# A minibinder against an ACT domain-containing protein

The target is an ACT domain-containing protein from Nitrospirota, and the sequence shown may be just one domain of it. The binder is a 70-residue minibinder. All structures and changes in binding described here are computed, not measured in the laboratory.

Target sequence: MDITRATYFLIATEDRPGQLARFSKAMSEHEINLAGVWSFGTGRGNAEIIAIPRDPHAFKKVAREAGWSIREGSCFHLTGEDRAGALADTLDRIAQEGINLHAVDAMGFEERYSAYVWCDENDVEKLRKVLKGW

Starting binder: SNKRYGFKLDPNARLLILLSDGSTVEKTRVEKLEFTEDGKTLYATYLDKKDKERTVPVAAAAIVSLGAHP

In silico complex, binder last:
């Protein structure tokens, strides 16, 4: 299992058409490319975009110049062989250590799984140690 | 001409879009996401099984949620 710590940015937006398109235009104009992106509504007239840029410093500069409401944090990208139970075993170990995951997004492709995991900021170092086998 | 704006994704990205009618768009090996200038259409560019670029349009107003990552 390969483990990479990644910097994510959460952008709070209004839940209305065109927010993802405006985000995409800003990325295009500044030549910012992304490892991952998520866009979803929060169900209270607000929406969120989560981005994992290849260059966090460049992204943060663009976001601040655009005046976006952003939060920055750490998550972990897990990759490995897409075998039955492989990711589940890792998630079970995380739970056994008492770490509550806020979100998990996982996909399989060509005999490999890829998963992003988010936890409470206070648990980031503990999670890193658990994932690295301590 | 319809200039498009967007960004590249890391290799082997998978795209999942939930649409307002409850259906989904799912593609693998997605290389980039782009919007038309008016923001009304999302184009996802991906490689098919023969390594040829294909493009799928999605109405932006129909998108409930989107996730894309390797």
């Amino acid at each position: 299992m390969d483990i990479t710590r990644a910097t994510y940015f959460l952008i709070a937006t209004e839940d209305r058409p065109g927010q993802l398109a405006r985000f995409s235009k800003a990325m295009s104009e500044h030549e910012i490319n992304l490892a991952g992106v998520w866009s979803f509504g929060t169900g209270r007239g607000n929406a969120e975009i989560i981005a994992i840029p290849r260059d966090p410093h460049a992204f943060k500069k663009v976001a601040r110049e655009a005046g976006w409401s952003i939060r920055e944090g750490s998550c972990f990208h897990l990759t490995g062989e897409d075998r039955a139970g492989a990711l589940a075993d890792t998630l079970d170990r995380i739970a056994q250590e008492g770490i509550n995951l806020h979100a998990v997004d996982a996909m399989g492709f060509e005999e490999r799984y890829s998963a992003y995991v988010w936890c409470d900021e206070n648990d980031v170092e503990k999670l890193r140690k658990v994932l690295k086998g301590w | 001409s319809n200039k498009r704006y967007g960004f590249k994704l890391d290799p082997n990205a998978r795209l999942l879009i939930l649409l307002s009618d409850g259906s989904t768009v799912e593609k693998t090996r997605v290389e980039k996401l782009e919007f038309t200038e008016d923001g009304k259409t999302l184009y996802a560019t991906y490689l098919d099984k023969k390594d040829k670029e294909r493009t799928v349009p999605v109405a932006a107003a129909a998108i409930v949620s989107l996730g894309a990552h390797p």

The site comprises a helix running from Leu20 to Ser28, a strand from Leu34 to Gly41 that offers backbone hydrogen bonds, and a neighbouring sheet surface bearing Asp105, Met107, Phe109 and Tyr116. The binder's first strand lies against the helix, and its last strand pairs with the target's Val37 and Ser39. Each step alters the working design, meaning the best one so far.

## The first strand and the target helix

Step 1 combines Phe7→Ile and Leu9→Ala. The binder's Phe7 sits between helix and strand, among the target's Phe23, Ser24, Met27, Leu34 and Val37, while Leu9, in the following loop, makes a backbone hydrogen bond to target Arg54. Predicted affinity decreases sharply, and no reliable bound arrangement emerges. Both swaps remove hydrophobic bulk, but their effects cannot be separated.

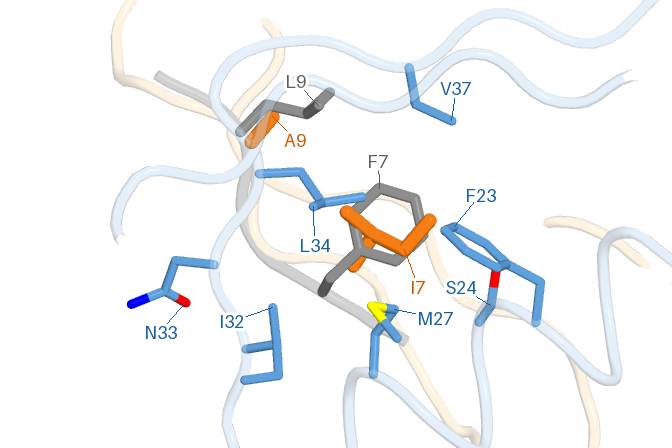
Phe7→Ile and Leu9→Ala, with old side chains in gray, new ones in orange, and target residues including Phe23, Met27 and Leu34 in blue. These views use one predicted model apiece and draw its polar contacts as dashes; some don't hold up in repeat predictions, and the text doesn't count them.

Step 2 tries Phe7→Met alone in the same largely hydrophobic pocket. The variant scores far below the working design and cannot be placed with confidence. A flexible methionine probably fills the pocket less well than a flat, rigid ring.

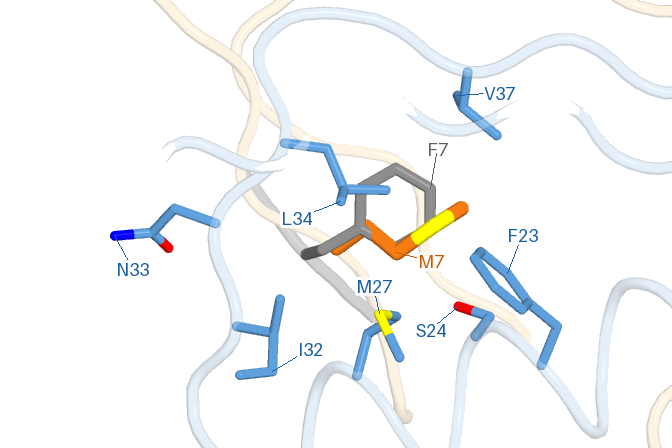
Phe7→Met among target Phe23, Met27, Leu34 and Val37.

Step 3 pairs Tyr5→Glu with Thr28→Leu. On the binder, Tyr5 rests against the target helix at Lys25 and Ser28, and third-strand Thr28 meets target Phe109. The result is a large decrease in predicted affinity, with the binder's position uncertain. Losing the tyrosine's broad surface may outweigh any attraction between glutamate and lysine, though the leucine could also be responsible.

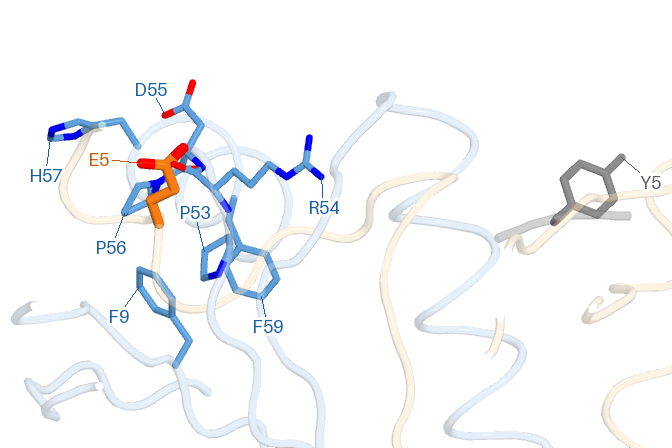
Tyr5→Glu, overlaid on the earlier design's pose, with target Phe9, Arg54, His57 and Phe59.

Step 4 makes the single swap Leu9→Arg, where the binder's backbone bonds to target Arg54. Predicted affinity falls steeply, and no dependable complex is modelled. A backbone contact does not explain this sensitivity. The leucine may support the binder's own loop, or the new positive charge may be unwelcome near Arg54.

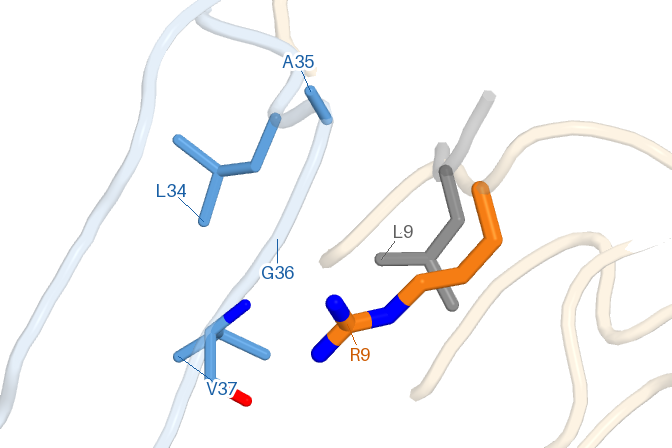
Leu9→Arg, overlaid on the earlier pose, beside target Leu34 to Val37.

Step 5 joins Phe7→Tyr, in the pocket, to Phe35→Glu, on the binder's third strand. Phe35 covers the target's Leu20, Ala21 and Ser24. This pair scores far below the working design and has no well-defined placement. Either a hydroxyl in the pocket or a carboxylate on a mostly nonpolar patch could be costly.

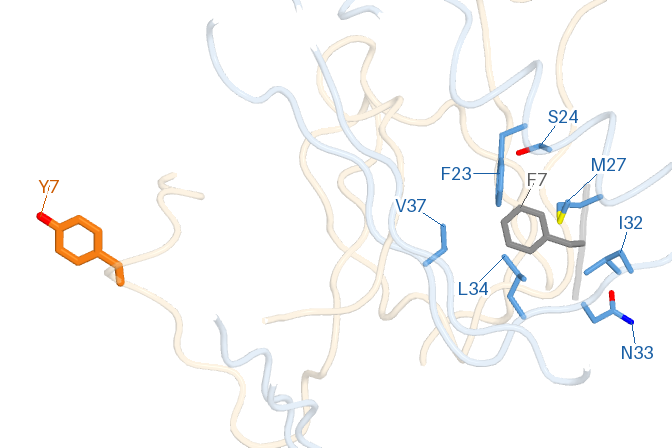
Phe7→Tyr, overlaid on the earlier pose, with target Phe23, Met27 and Val37.

## The helix face and the paired strand

Step 6 brings together Tyr5→Thr and His69→Lys. Tyr5 lies on the target helix, while His69, in the binder's last strand, nestles against target Trp38, Asp105, Met107 and Tyr116 and hydrogen-bonds to Asp105. Predicted affinity decreases greatly. Lys69 forms a salt bridge with Asp105 but leaves Met107. Thr5 trades the tyrosine's packing for a backbone bond to target Ser24, and binder Lys8 loses its bond to target Asn33. A new charge pair apparently cannot make up for the two lost rings.

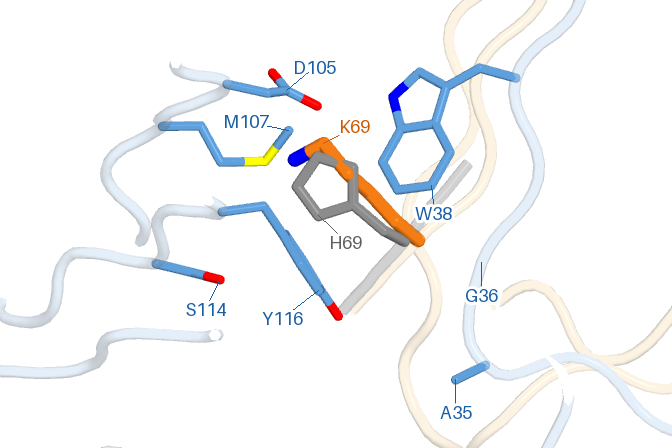
His69→Lys among target Trp38, Asp105, Met107 and Tyr116.

In step 7, Arg29→Gln changes a residue with no persistent target contact, and Phe35→Val changes the ring over target Leu20, Ala21 and Ser24. The variant scores far lower, and its binding mode is unresolved. Valine is nonpolar but may be too short to cover the patch, although a role for Arg29 in the binder's fold is not excluded.

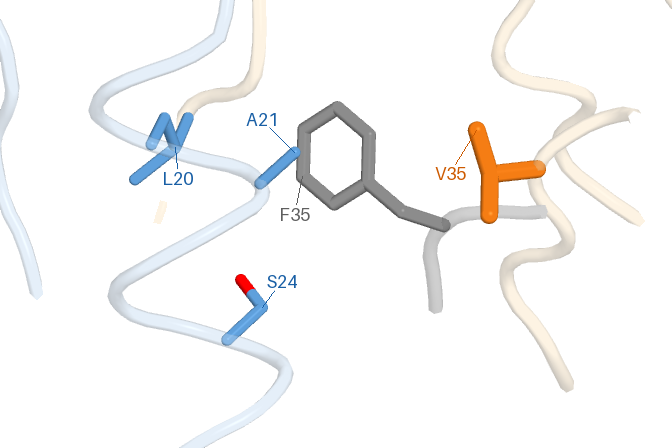
Phe35→Val, overlaid on the earlier pose, facing target Leu20, Ala21 and Ser24.

Step 8 tests Phe7→Tyr by itself, in the pocket between helix and strand. Predicted affinity is essentially unchanged, and the working design keeps phenylalanine. Tyrosine touches the same target residues, so the pocket seems to accept either ring. This suggests that Phe35→Glu caused most of the loss in step 5.

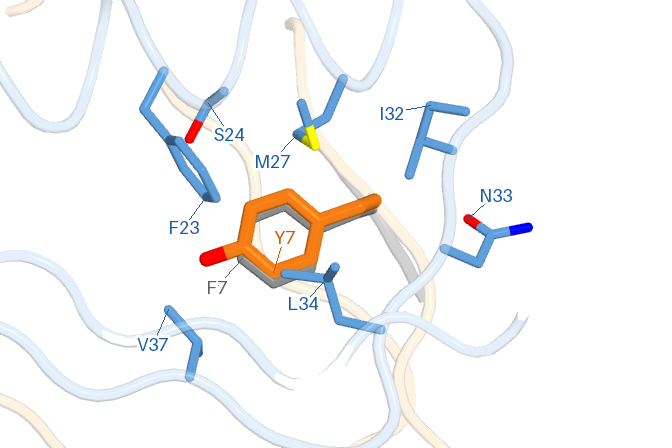
Phe7→Tyr among target Phe23, Ser24, Met27, Leu34 and Val37.

Step 9 replaces two glycines, through Gly6→Phe and Gly39→Glu. The backbone of Gly6 bonds to target Ser28, and Gly39, in a binder loop, grazes target Ala21. The variant scores below the working design. Yet Phe6 keeps the backbone bond, Glu39 meets the target's Gly18 and Ala21 and forms a salt bridge with its Arg22, and binder His69 gains contact with target Ser114. These contacts do not explain the decrease; perhaps one of the glycines permits a backbone shape that other residues resist.

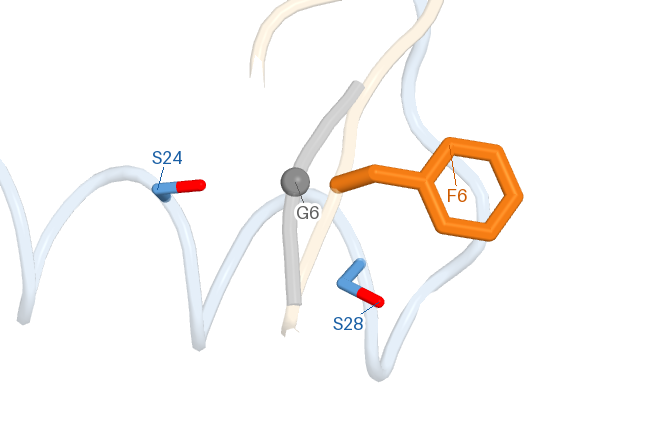
Gly6→Phe beside target Ser24 and Ser28.

Step 10 couples Gly6→Ala, next to target Ser28, with Ala68→Phe, whose backbone pairs with target Val37. A large decrease in predicted affinity follows, without a trustworthy model of the complex. Since a much larger residue at position 6 left the binder in place in step 9, crowding of the paired strands by Phe68 is the likelier cause.

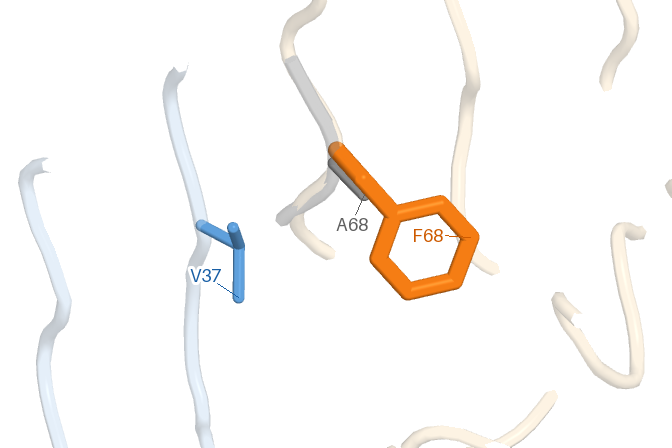
Ala68→Phe beside target Val37.

Step 11 combines Thr41→Ile and Gly67→Ala. Thr41, on the binder's fourth strand, has no regular target contact, and Gly67 only brushes target Val37 and Trp38. Predicted affinity increases, and both swaps enter the working design. Ala67 now rests on Trp38, Ile41 stays off the interface, and binder Arg14 gains a hydrogen bond to the backbone of target Met107. The added methyl may fill a small gap, and either swap could steady its strand, so neither earns sole credit.

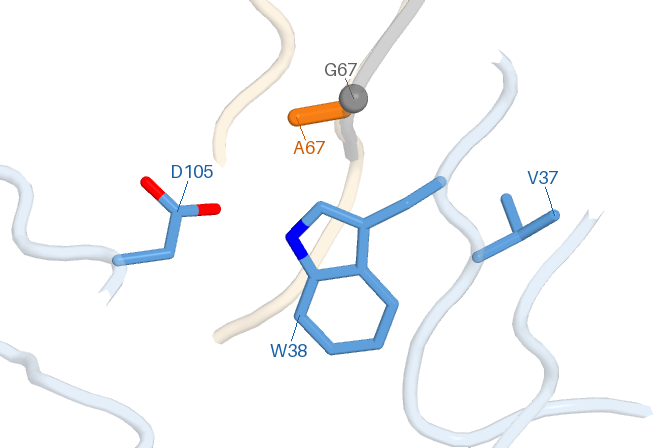
Gly67→Ala with target Val37, Trp38 and Asp105.

## The sheet surface and the rim of the site

Step 12 introduces Glu26→Arg and Pro70→Asn. Glu26, on the third strand, makes no lasting target contact. The terminal Pro70 leans on target His77 in the working design and bonds through its backbone to both His77 and Ser114. The pair scores above the working design and is carried forward. Asn70 keeps both bonds without the packing, and Arg26 finds no steady partner. Binder His69 gains packing and a hydrogen bond with Ser114, while Arg14 shifts its bond to the backbone of target Arg112. A more flexible terminus may let His69 settle better, but the charge reversal could also contribute.

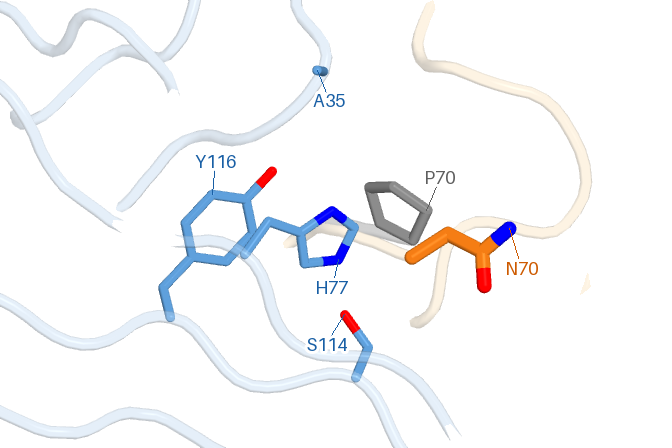
Pro70→Asn near target His77, Ser114 and Tyr116.

Step 13 makes the swaps Gly6→Ser, at the backbone link to target Ser28, and Phe35→Lys, over target Leu20, Ala21 and Ser24. Predicted affinity drops heavily, and the binder has no settled position. Glutamate, valine and lysine at binder position 35 have all accompanied large losses, which suggests that the ring matters, although none was tried alone.

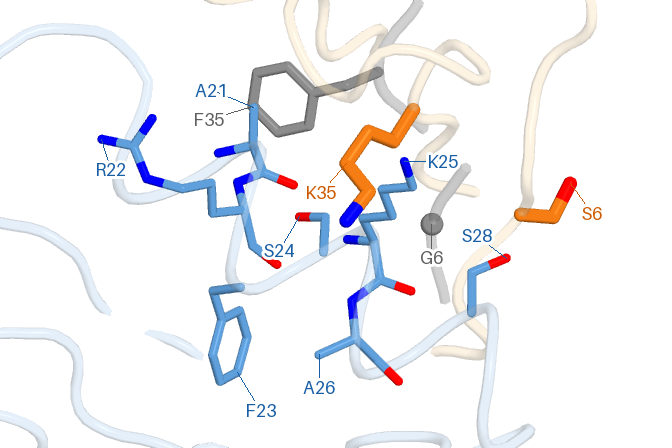
Phe35→Lys and Gly6→Ser, overlaid on the earlier pose, along target Ala21, Ser24 and Ser28.

Step 14 pairs Leu9→Phe with Asn70→Arg. Leu9 now lightly touches target Leu34 and Val37, and the Asn70 backbone bonds to target His77 and Ser114. The variant scores far below the working design. Phe9 presses on Val37, Arg70 exchanges the His77 bond for packing, and binder Arg26 reaches target Phe109. However, binder Lys8 lets go of target Asn33, and binder Asp10 of target Ala35. Together with the alanine and arginine variants, this hints that the loop's shape depends on leucine at position 9.

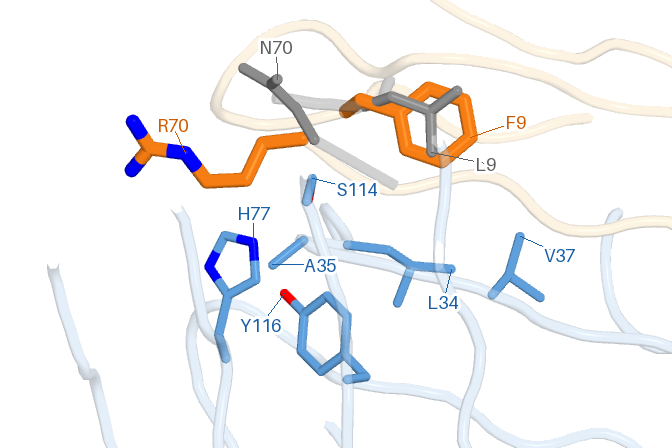
Asn70→Arg and Leu9→Phe with target Leu34, Val37, His77 and Ser114.

Step 15 consists of Leu16→Phe, on the second strand, and Gly39→Lys. The old residues just skim target Met107 and Ala21, respectively. Predicted affinity decreases by a wide margin. Phe16 adds no contact and Lys39 lies against Ala21, while binder Gly6 and Lys8 lose hydrogen bonds to target Ser28 and Asn33. Either swap may displace the first strand indirectly, and a need for glycine at position 39 would also fit step 9.

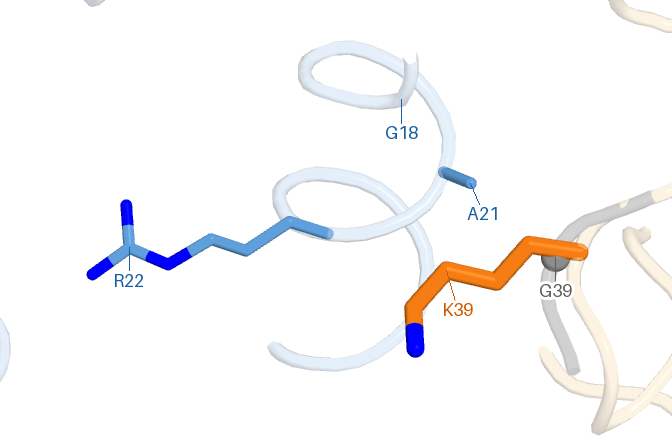
Gly39→Lys near target Gly18, Ala21 and Arg22.

Step 16 applies Tyr5→Gln and Lys8→Gly. Tyr5 covers target Lys25 and Ser28, while Lys8 lies against target Asn33 and bonds through its backbone to Asn33 and Leu34. The result scores far lower, with no convincing bound structure. Glycine may loosen the strand, and glutamine, like the earlier replacements for Tyr5, lacks a ring to lay on the helix.

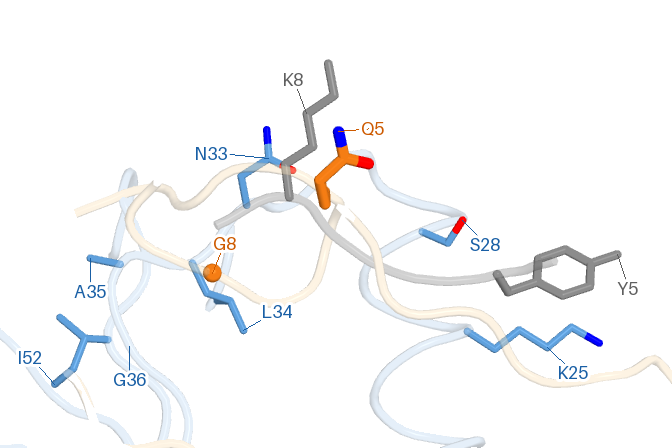
Lys8→Gly and Tyr5→Gln, overlaid on the earlier pose, with target Lys25, Ser28, Asn33 and Leu34.

Step 17 makes one swap on the second strand, Arg14→Leu. The arginine lies across target Met107 and Phe109 and bonds to the backbone of target Arg112. Predicted affinity increases, and the swap is kept. Leu14 contacts the target's Met107, Gly108 and Phe109, although the Arg112 bond disappears, as does the bond from binder Asn70 to target Ser114. This nonpolar patch probably suits a compact hydrocarbon better than a long, charged side chain.

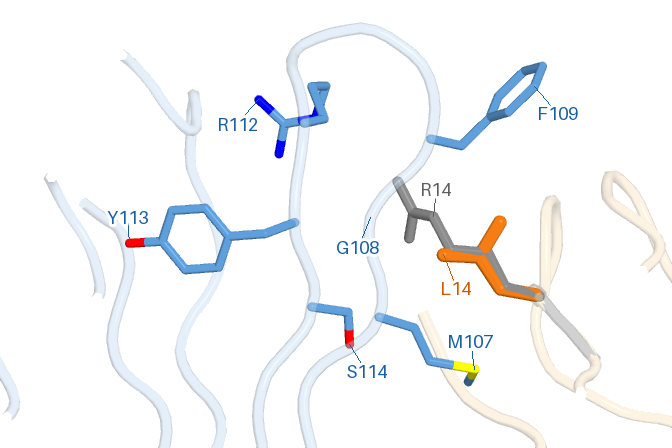
Arg14→Leu with target Met107, Gly108, Phe109 and Arg112.

## The interface as a whole

The best design carries Arg14→Leu, Glu26→Arg, Thr41→Ile, Gly67→Ala and Pro70→Asn. It scores far above the start, with a confidently modelled interface in which Arg26 bonds to the backbone of target Gly108.

Final binder: SNKRYGFKLDPNALLLILLSDGSTVRKTRVEKLEFTEDGKILYATYLDKKDKERTVPVAAAAIVSLAAHN

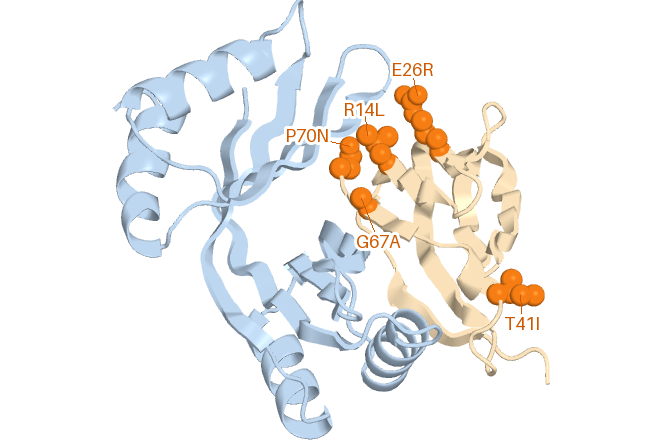
The final complex, with the target in pale blue, the binder in pale orange, and side chains that differ from the start as orange spheres.

The predictions favor a binder that pairs its backbone with the target strand, through Lys8 and Asp10 to target Leu34, Ala68 to target Val37, and Leu66 to target Ser39. Against the helix they favor aromatic rings: phenylalanine or tyrosine at binder position 7 and, on the evidence of paired swaps, Tyr5 and Phe35. On the sheet side they favor leucine at position 14 against target Met107 and Phe109, and probably alanine at 67 against target Trp38 and histidine at 69 beside target Asp105.

The same predictions argue against replacing those rings with aliphatic or charged side chains, or disturbing the binder's Leu9. Less certainly, they disfavor bulk at position 68, glycine at 8, and the loss of Gly6 or Gly39. New salt bridges do not rescue the variants that form them, so close nonpolar fit around intact backbone pairing appears the better route to predicted affinity.